# Side-chain swaps in a minibinder against a Clostridium IrrE-like protein

The target was the IrrE N-terminal-like domain-containing protein from Clostridium.

Target sequence: MGWEWINKIVINLKKNYLTNSPYELCRCLNIEIVRVKHNYFLLYNRKSTYFRNINNKQIIFIADDLYGKEEEFILRHELGHAILHPNIQNSRYCNTGKIDRQADYFALILTDITFDSIKMNEMTISQISSCINVPFEALSQLVNL

Starting minibinder: MLTEEDLFELMKFALNELKKKGISKEEFKELADEFYEFLKEKFGGDDDDFIKVRAKLIKKFFN

Folding the sequences together gives this model.
């Protein structure tokens, strides 16, 4: 897929801020995290959405029924949009193709997954996805690189 | 505290999908009021700014 440039961005991000925590990165980047009901109209069947206006006011709206590693991955996904896709002013994320897959890839690399190639050869992608709580689609793209 | 411009942009962002689905002007007003109360609780707000913003959004979306 040719996304090695995303790897370099994540490496630099971690060096500049000394963290992979989505909460700390949002704080450092002045991105507000706002929790809303999971069925709130703003989310429209999604777990999160990202807002940015011309004055660089940035907000991640996230469903209030998320927590733990799943929540962290979803926040890293939205950080992917904030960092990789600075020209996105439309917060509805109508880009379900390449742009969204790049944000998932960003989130996966930022998660600091340690791969053991011998153990991974013994597990299916579905088993790995469940084990490390990373979406199957994001993990599939990493394995196919 | 949100500026009037930030409030306009944020409310336009939130309500744009509802206009595409063909909601009535009255339904739009009710959701706009509810969303402003949410934003006001979270970020603070100026009710006079909201009145101006709501009028602009209604004009923009319903002519």
């Amino acid at each position: 897929m040719g996304w090695e440039w995303i790897n370099k961005i994540v490496i630099n991000l971690k060096k500049n801020y000394l963290t992979n925590s989505p909460y700390e990165l949002c704080r450092c980047l002045n991105i507000e995290i706002v929790r809303v009901k999971h069925n709130y109209f703003l989310l429209y069947n999604r777990k999160s959405t990202y807002f940015r206006n011309i004055n660089n006011k940035q907000i991640i709206f996230i469903a209030d029924d998320l927590y733990g590693k799943e929540e962290e991955f979803i926040l890293r996904h939205e950080l992917g949009h904030a960092i990789l896709h600075p020209n996105i002013q439309n917060s509805r994320y109508c880009n379900t193709g390449k742009i969204d897959r790049q944000a998932d890839y960003f989130a996966l690399i930022l998660t600091d997954i340690t791969f053991d190639s011998i153990k991974m050869n013994e597990m299916t992608i579905s088993q790995i996805s469940s084990c490390i709580n990373v979406p199957f689609e994001a993990l599939s793209q990493l394995v196919n690189l | 505290m949100l500026t009037e411009e930030d409030l306009f942009e944020l409310m336009k962002f939130a309500l744009n999908e509802l206009k595409k689905k063909g909601i009535s002007k009255e339904e739009f007003k009710e959701l706009a009021d509810e969303f402003y109360e949410f934003l006001k609780e979270k970020f603070g707000g100026d009710d006079d700014d909201f009145i101006k913003v709501r009028a602009k959004l209604i004009k923009k979306f319903f002519n």

All structures and binding outcomes described here were predicted by computer from a model of the interface, and none was measured.

## The contact faces of helices 1 and 2

The first step, p.Phe13Ser + p.Lys21Ile in helix 1 of the binder, was computed to be strongly unfavorable. In the starting design, Phe13 sat among target residues Leu42, Thr49, Phe51, Phe61 and Ser91, while Lys21 lay against target Tyr44. The variant could not be placed reliably on the target. Serine would leave a largely hydrophobic patch unfilled, although its effect could not be separated from that of the isoleucine.

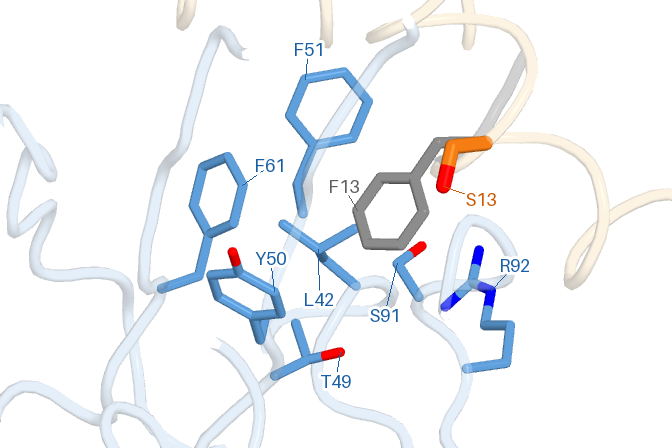
The p.Phe13Ser swap laid onto the earlier pose, with the old side chain in gray, the new one in orange and target residues, including Leu42, Phe51 and Phe61, in blue. Here and below, any dashes link polar atoms that lie close in one sampled model; the description keeps to bonds found in a majority of the models.

Predicted binding was essentially unchanged by p.Leu39Ile in helix 2. Neither isomer made a lasting contact with the target, which may explain the tolerance. Elsewhere, binder Leu2 gained a contact with target Lys57 and binder Ala14 lost one with target Phe41. The swap was not kept.

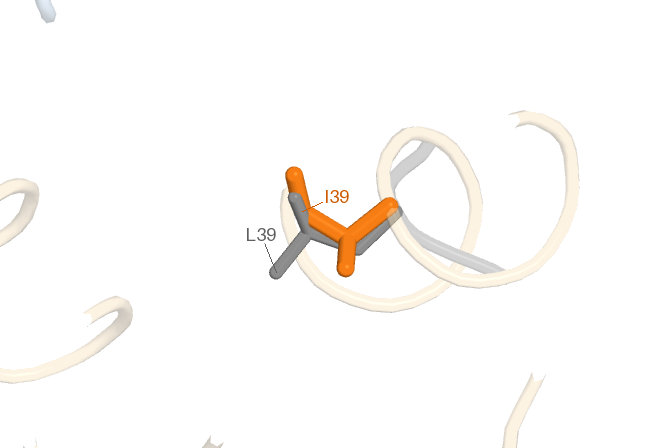
The p.Leu39Ile swap, with no target residue near enough to be drawn.

With p.Glu9Arg + p.Glu17Gln + p.Phe43Gly, predicted binding was greatly reduced, and no dependable pose emerged. On helix 1, Glu9 had rested on target Phe51 and Asn53, whereas Glu17 had only grazed target Tyr44. On helix 2, Phe43 had covered target Glu32, Val34 and Ile59. Removing that ring was a plausible cause, but the charge reversal at position 9 could also have contributed.

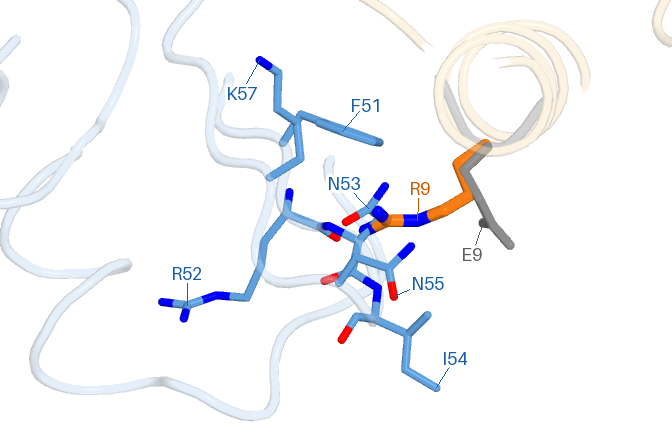
The p.Glu9Arg swap superimposed on the earlier pose, near target Phe51, Arg52, Asn53 and Lys57.

The helix 1 combination p.Glu5Leu + p.Leu10Tyr + p.Phe13Leu was computed to be highly unfavorable. Binder Glu5 had formed a hydrogen bond to target Asn55, which a leucine side chain cannot do. Binder Leu10 had met target Phe51, Ile59 and Phe61, sharing both rings with binder Phe13. Enlarging one of these neighbors while shrinking the other may have spoiled their joint fit, but the new complex was too uncertain to show this.

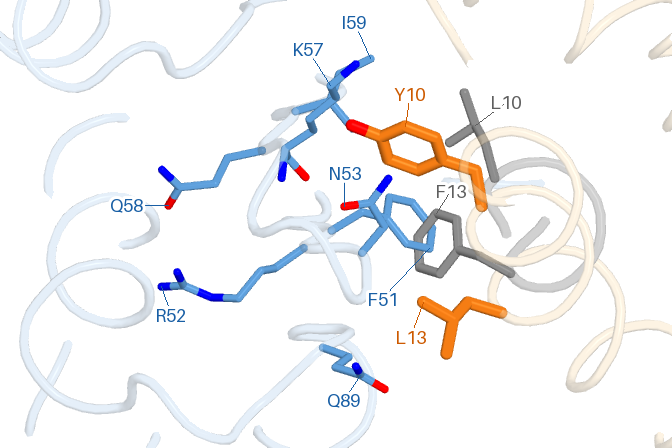
The p.Leu10Tyr + p.Phe13Leu swaps, with target residues including Phe51, Asn53, Lys57 and Ile59.

Next came p.Glu9Asn + p.Leu15Ile + p.Lys21Tyr, which sharply reduced predicted binding. Each original residue had leaned on a target aromatic ring: Glu9 on Phe51, Leu15 on Phe41 and Lys21 on Tyr44. Asparagine has a shorter reach than glutamate, and all three replacements are less inclined to form a helix than the residues they replaced. Without a trustworthy pose, neither explanation could be confirmed.

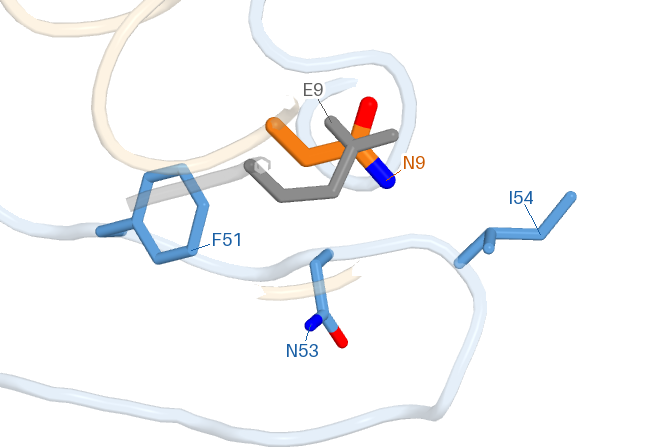
The p.Glu9Asn swap beside target Phe51, Asn53 and Ile54.

The pair p.Phe13Glu + p.Phe35Val was computed to be very unfavorable. It took an aromatic ring from each contacting helix, including the one at position 35 that had lain against target Tyr40 and Phe41, and left the binder without a well-defined position. A carboxylate would probably be costly to bury beside target Leu42, Phe51 and Phe61, and valine would cover less surface than phenylalanine.

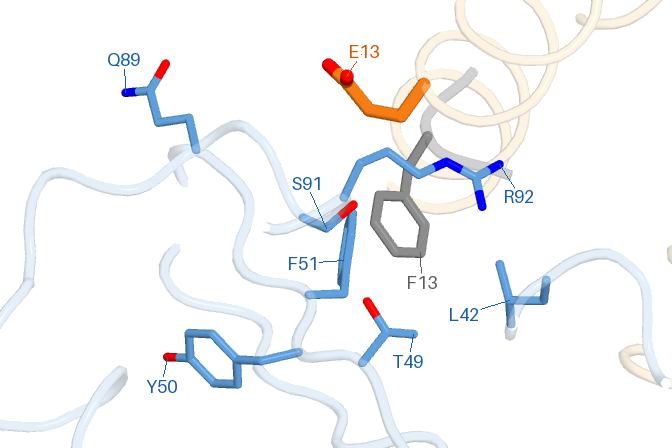
The p.Phe13Glu swap laid onto the earlier pose, among target Leu42, Thr49, Phe51 and Arg92.

Predicted binding was also far reduced by p.Glu9Leu + p.Leu10Val + p.Lys42Trp. All three binder positions had faced the target's strands, with Glu9 and Leu10 sharing target Phe51 and Lys42 touching target Val34. Lost polarity at position 9 or the bulk of tryptophan might have been responsible, but no reliable structure was obtained, and no single swap could be blamed.

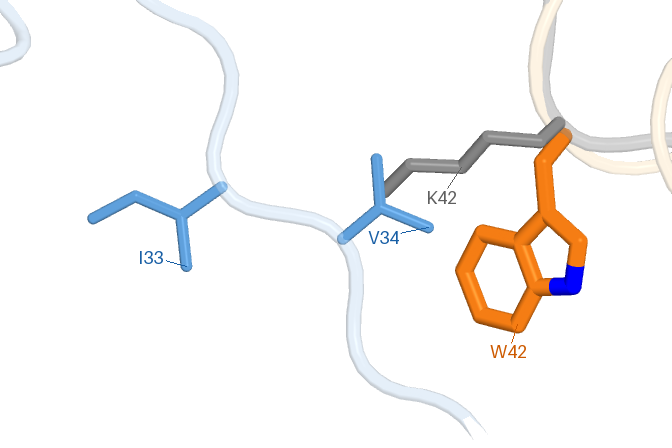
The p.Lys42Trp swap overlaid on the earlier pose, next to target Ile33 and Val34.

The step p.Phe13Tyr + p.Asn16Tyr was computed to be unfavorable, though less severely. Binder Tyr13 stayed against target Leu42 and Phe51, reached target Asn90 and Arg92, and formed a hydrogen bond to Thr49 and a backbone hydrogen bond with Arg92. However, it no longer met target Phe61, and binder Leu10 lost target Ile59. Binder Tyr16 merely brushed target Tyr93, where asparagine had made no lasting contact. The added polar interactions apparently did not repay the lost hydrophobic packing.

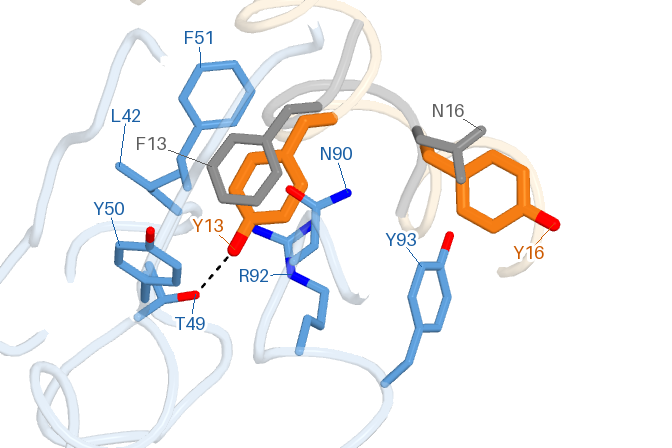
The p.Phe13Tyr + p.Asn16Tyr swaps, with target Leu42, Thr49, Phe51, Arg92 and Tyr93.

Introducing p.Leu2Tyr + p.Glu5Lys + p.Ala14Lys greatly reduced predicted binding and left the docking uncertain. In the binder's opening loop, Leu2 had made glancing contact with target Lys57, while on helix 1 Glu5 had bonded to target Asn55 and Ala14 had sat against target Phe41. A long, charged lysine may have fitted poorly where a methyl group had met that ring, though the other swaps could have mattered as much.

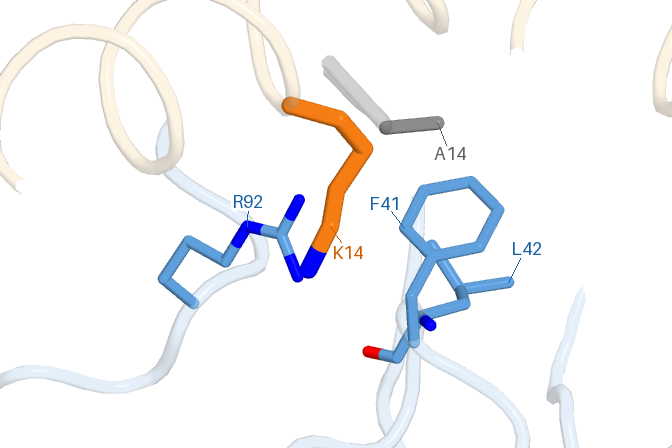
The p.Ala14Lys swap laid onto the earlier pose, with target Phe41, Leu42 and Arg92.

On its own, p.Phe43Asp was computed to be strongly unfavorable. The ring that had spanned target Glu32, Val34 and Ile59 gave way to a short acid, and no credible complex was predicted. Aspartate presumably failed to cover the two aliphatic side chains and may have been repelled by the glutamate. The starting sequence remained the best design so far.

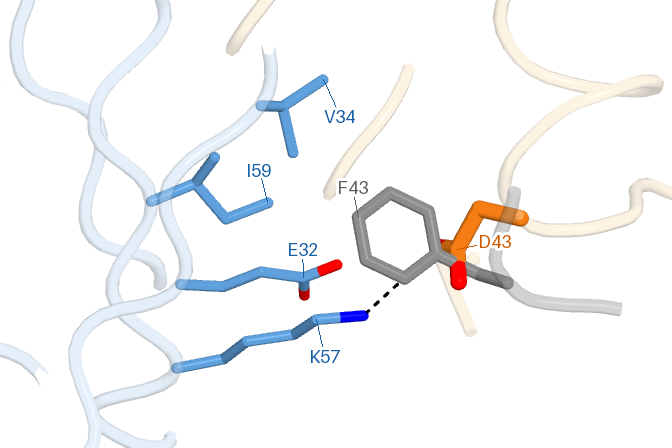
The p.Phe43Asp swap facing target Glu32, Val34, Lys57 and Ile59.

## The target's strands and the helix bearing Phe41

Predicted binding was improved by p.Leu10Val + p.Lys21Gln + p.Leu31Lys. Binder Val10 kept target Phe51, although its contacts with target Ile59 and Phe61 came and went between models. Gln21 retained target Tyr44 and added both packing and a hydrogen bond to the backbone of target Phe41. On helix 2, Lys31 just reached that same residue, whereas leucine had made no consistent contact.

Elsewhere, binder Leu2 and Asp6 gained target Lys57, binder Glu9 formed a hydrogen bond to target Asn53, and binder Leu15 lost target Phe41. These scattered changes suggested that helix 1 had settled a little differently, but the gain could not be assigned to one swap. All three were carried forward in the best design so far.

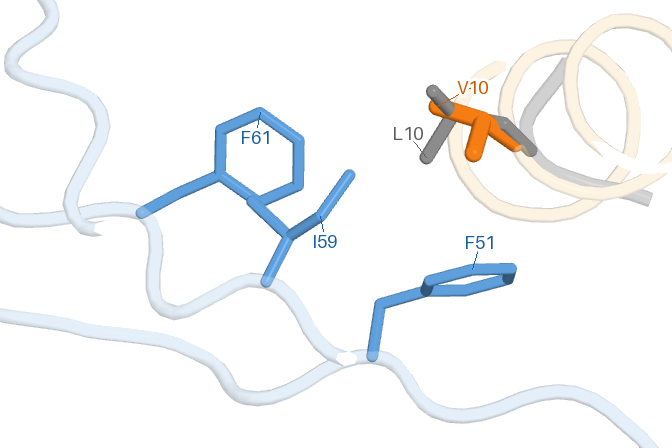
The p.Leu10Val swap with target Phe51, Ile59 and Phe61.

On this background, p.Phe43Leu reduced predicted binding. Leucine still touched target Glu32 and Val34 but no longer reached Ile59. Together with the aspartate result, this implied that position 43 benefited from the size or flat shape of the ring as well as its hydrophobicity. Phenylalanine was retained.

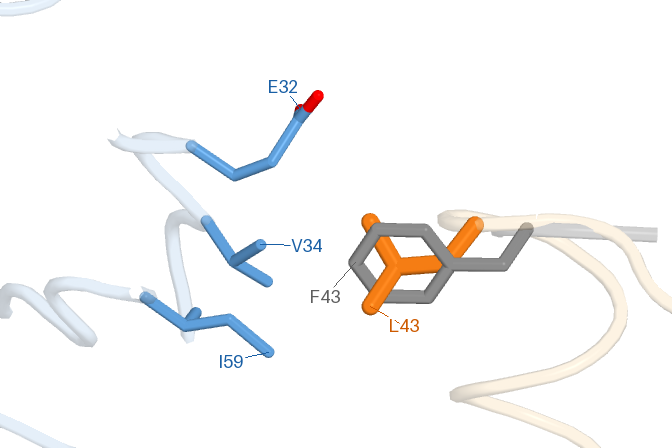
The p.Phe43Leu swap beside target Glu32, Val34 and Ile59.

The loop swap p.Leu2Phe was computed to be roughly neutral. The larger side chain kept target Lys57 and extended to target Ile59, and binder Val10 gained target Phe61. In exchange, binder Asp6 left target Lys57, and the hydrogen bonds from binder Glu5 to target Asn55 and from binder Gln21 to the target Phe41 backbone disappeared. Gains and losses seemed to cancel, and Leu2 stayed.

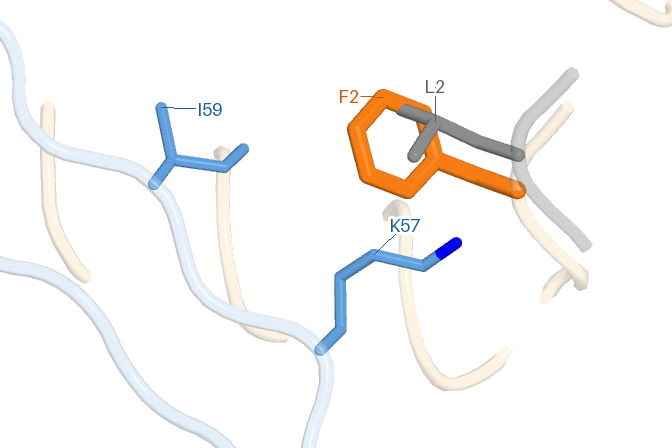
The p.Leu2Phe swap near target Lys57 and Ile59.

The step p.Ala14Gly + p.Lys42Gln was computed to be favorable. Binder Gly14 only skimmed target Phe41 and Leu42, while Gln42 lay on target Val34 as lysine had. Binder Leu15 regained target Phe41, although binder Gln21 lost its hydrogen bond to that residue's backbone and binder Phe35 lost a contact with target Phe61. Glycine usually destabilizes a helix, but removing the methyl group may have made room for the target's ring. Alternatively, a neutral side chain may have suited target Val34 better. Both swaps entered the best design so far, with their separate effects unresolved.

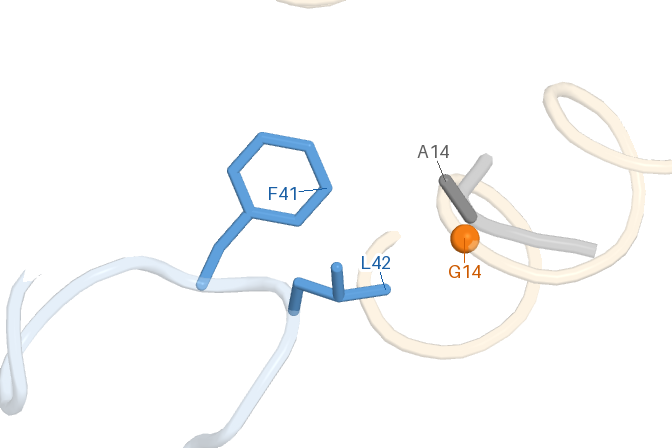
The p.Ala14Gly swap opposite target Phe41 and Leu42.

Predicted binding was steeply reduced by p.Val10Leu + p.Phe13Glu, and the binder could no longer be positioned with confidence. Val10 had contacted target Phe51 and Ile59, and Phe13 had nestled among target Leu42, Thr49, Tyr50, Phe51 and Phe61. Because leucine at position 10 had supported a defined complex in the starting design, the charge at position 13 was the likelier cause. Neither swap was kept.

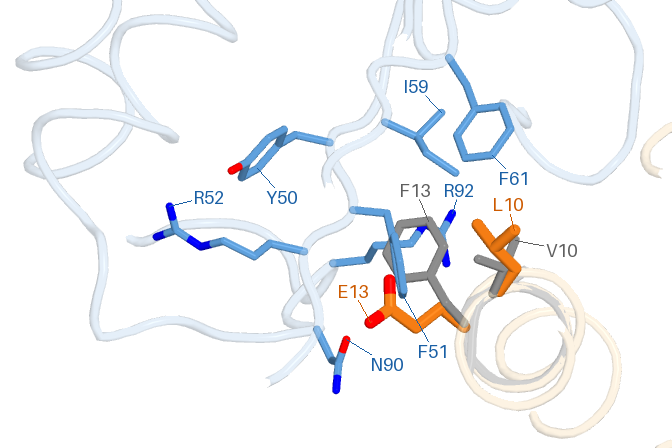
The p.Val10Leu + p.Phe13Glu swaps superimposed on the earlier pose, with target Tyr50, Phe51, Ile59 and Phe61.

In helix 2, the single swap p.Phe38Leu improved predicted binding. Phenylalanine had rested on target Val34 and Val36, whereas leucine kept Val36 and met Tyr40 in the adjoining target loop. Binder Val10 and Phe35 both gained target Phe61, and binder Glu17 gained target Leu42. The smaller side chain probably allowed both helices to seat more closely, and it was carried forward.

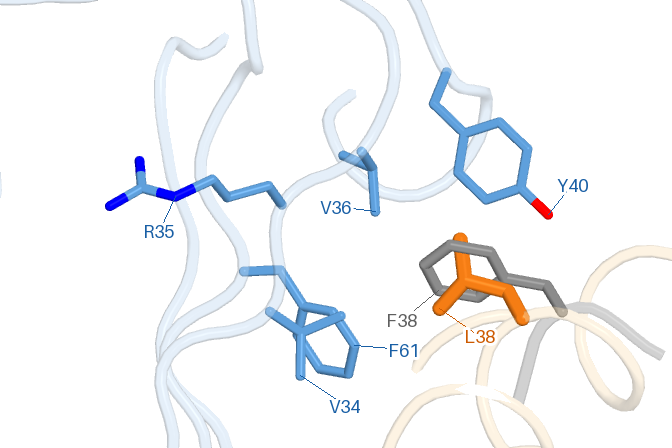
The p.Phe38Leu swap among target Val34, Val36, Tyr40 and Phe61.

## The interface center and the helix behind it

The swap p.Val10Met was computed to be highly unfavorable and was not retained. Valine had touched target Phe51 and Phe61, but methionine met Asn53 instead. Binder Glu9 lost both its packing against target Phe51 and its hydrogen bond to target Asn53, and binder Glu5 lost its bond to target Asn55. The long side chain appeared to fit the hydrophobic site poorly and to disturb the polar contacts beside it.

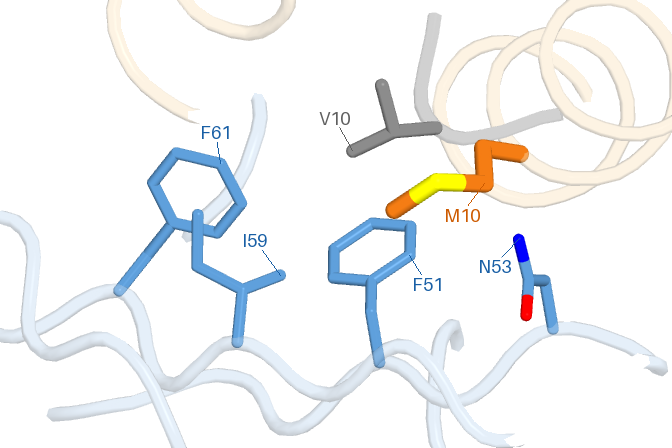
The p.Val10Met swap with target Phe51, Asn53, Ile59 and Phe61.

With p.Leu57Phe in helix 3 of the binder, predicted binding was greatly reduced. The leucine had made no persistent contact with the target, and the variant gave no reliable pose, so the contacts did not explain the result. The larger ring may have upset the packing of the binder's own helices.

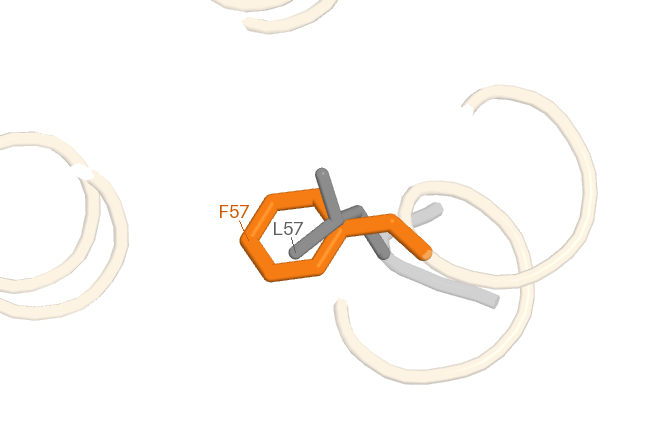
The p.Leu57Phe swap laid onto the earlier pose, with no target residue close enough to be drawn.

## The interface as a whole

The best design overall carried p.Leu10Val + p.Ala14Gly + p.Lys21Gln + p.Leu31Lys + p.Phe38Leu + p.Lys42Gln. Its predicted binding was greatly improved over the start, and its interface was modelled with confidence.

Final minibinder: MLTEEDLFEVMKFGLNELKKQGISKEEFKEKADEFYELLKEQFGGDDDDFIKVRAKLIKKFFN

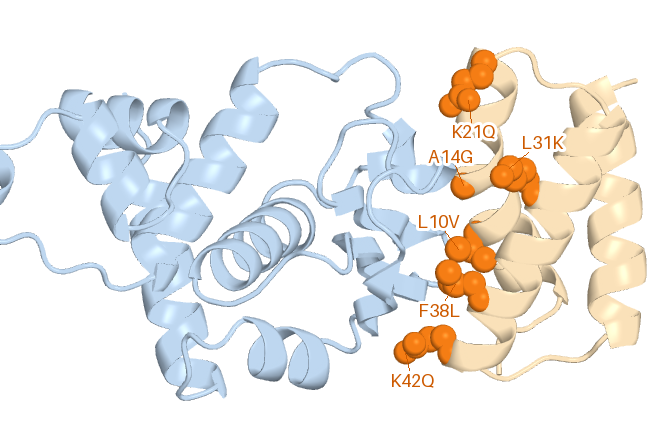
The whole final complex, with the target in pale blue, the binder in pale orange and the side chains that differ from the start as orange spheres.

The predictions favored a hydrophobic binder face built around two phenylalanines. Phe43 covered target Glu32, Val34 and Ile59, and single swaps showed that neither leucine nor aspartate matched it. Phe13 filled the patch formed by target Leu42, Thr49, Phe51 and Phe61. Every variant lacking it had reduced predicted binding, although it was never changed alone.

Around these rings, the predictions favored compact side chains: leucine at binder position 38, against target Val36 and Tyr40, and valine at position 10, against target Phe51 and Phe61. Val10, Gly14, Gln21, Lys31 and Gln42 all arrived in combinations, so their individual gains over the starting residues remained uncertain. Binder Leu15, Leu18, Lys31 and Phe35 surrounded target Phe41, and binder Glu17 and Gln21 lay against target Tyr44. At the other end of helix 1, the acidic Glu5, Asp6 and Glu9 supplied hydrogen bonds to target Asn53 and Asn55.

The predictions argued against charged or smaller residues at binder positions 13 and 43, methionine at position 10, and phenylalanine at position 57, even though that site lay outside the interface. On the whole, they favored a close hydrophobic fit with an intact polar rim over added bulk.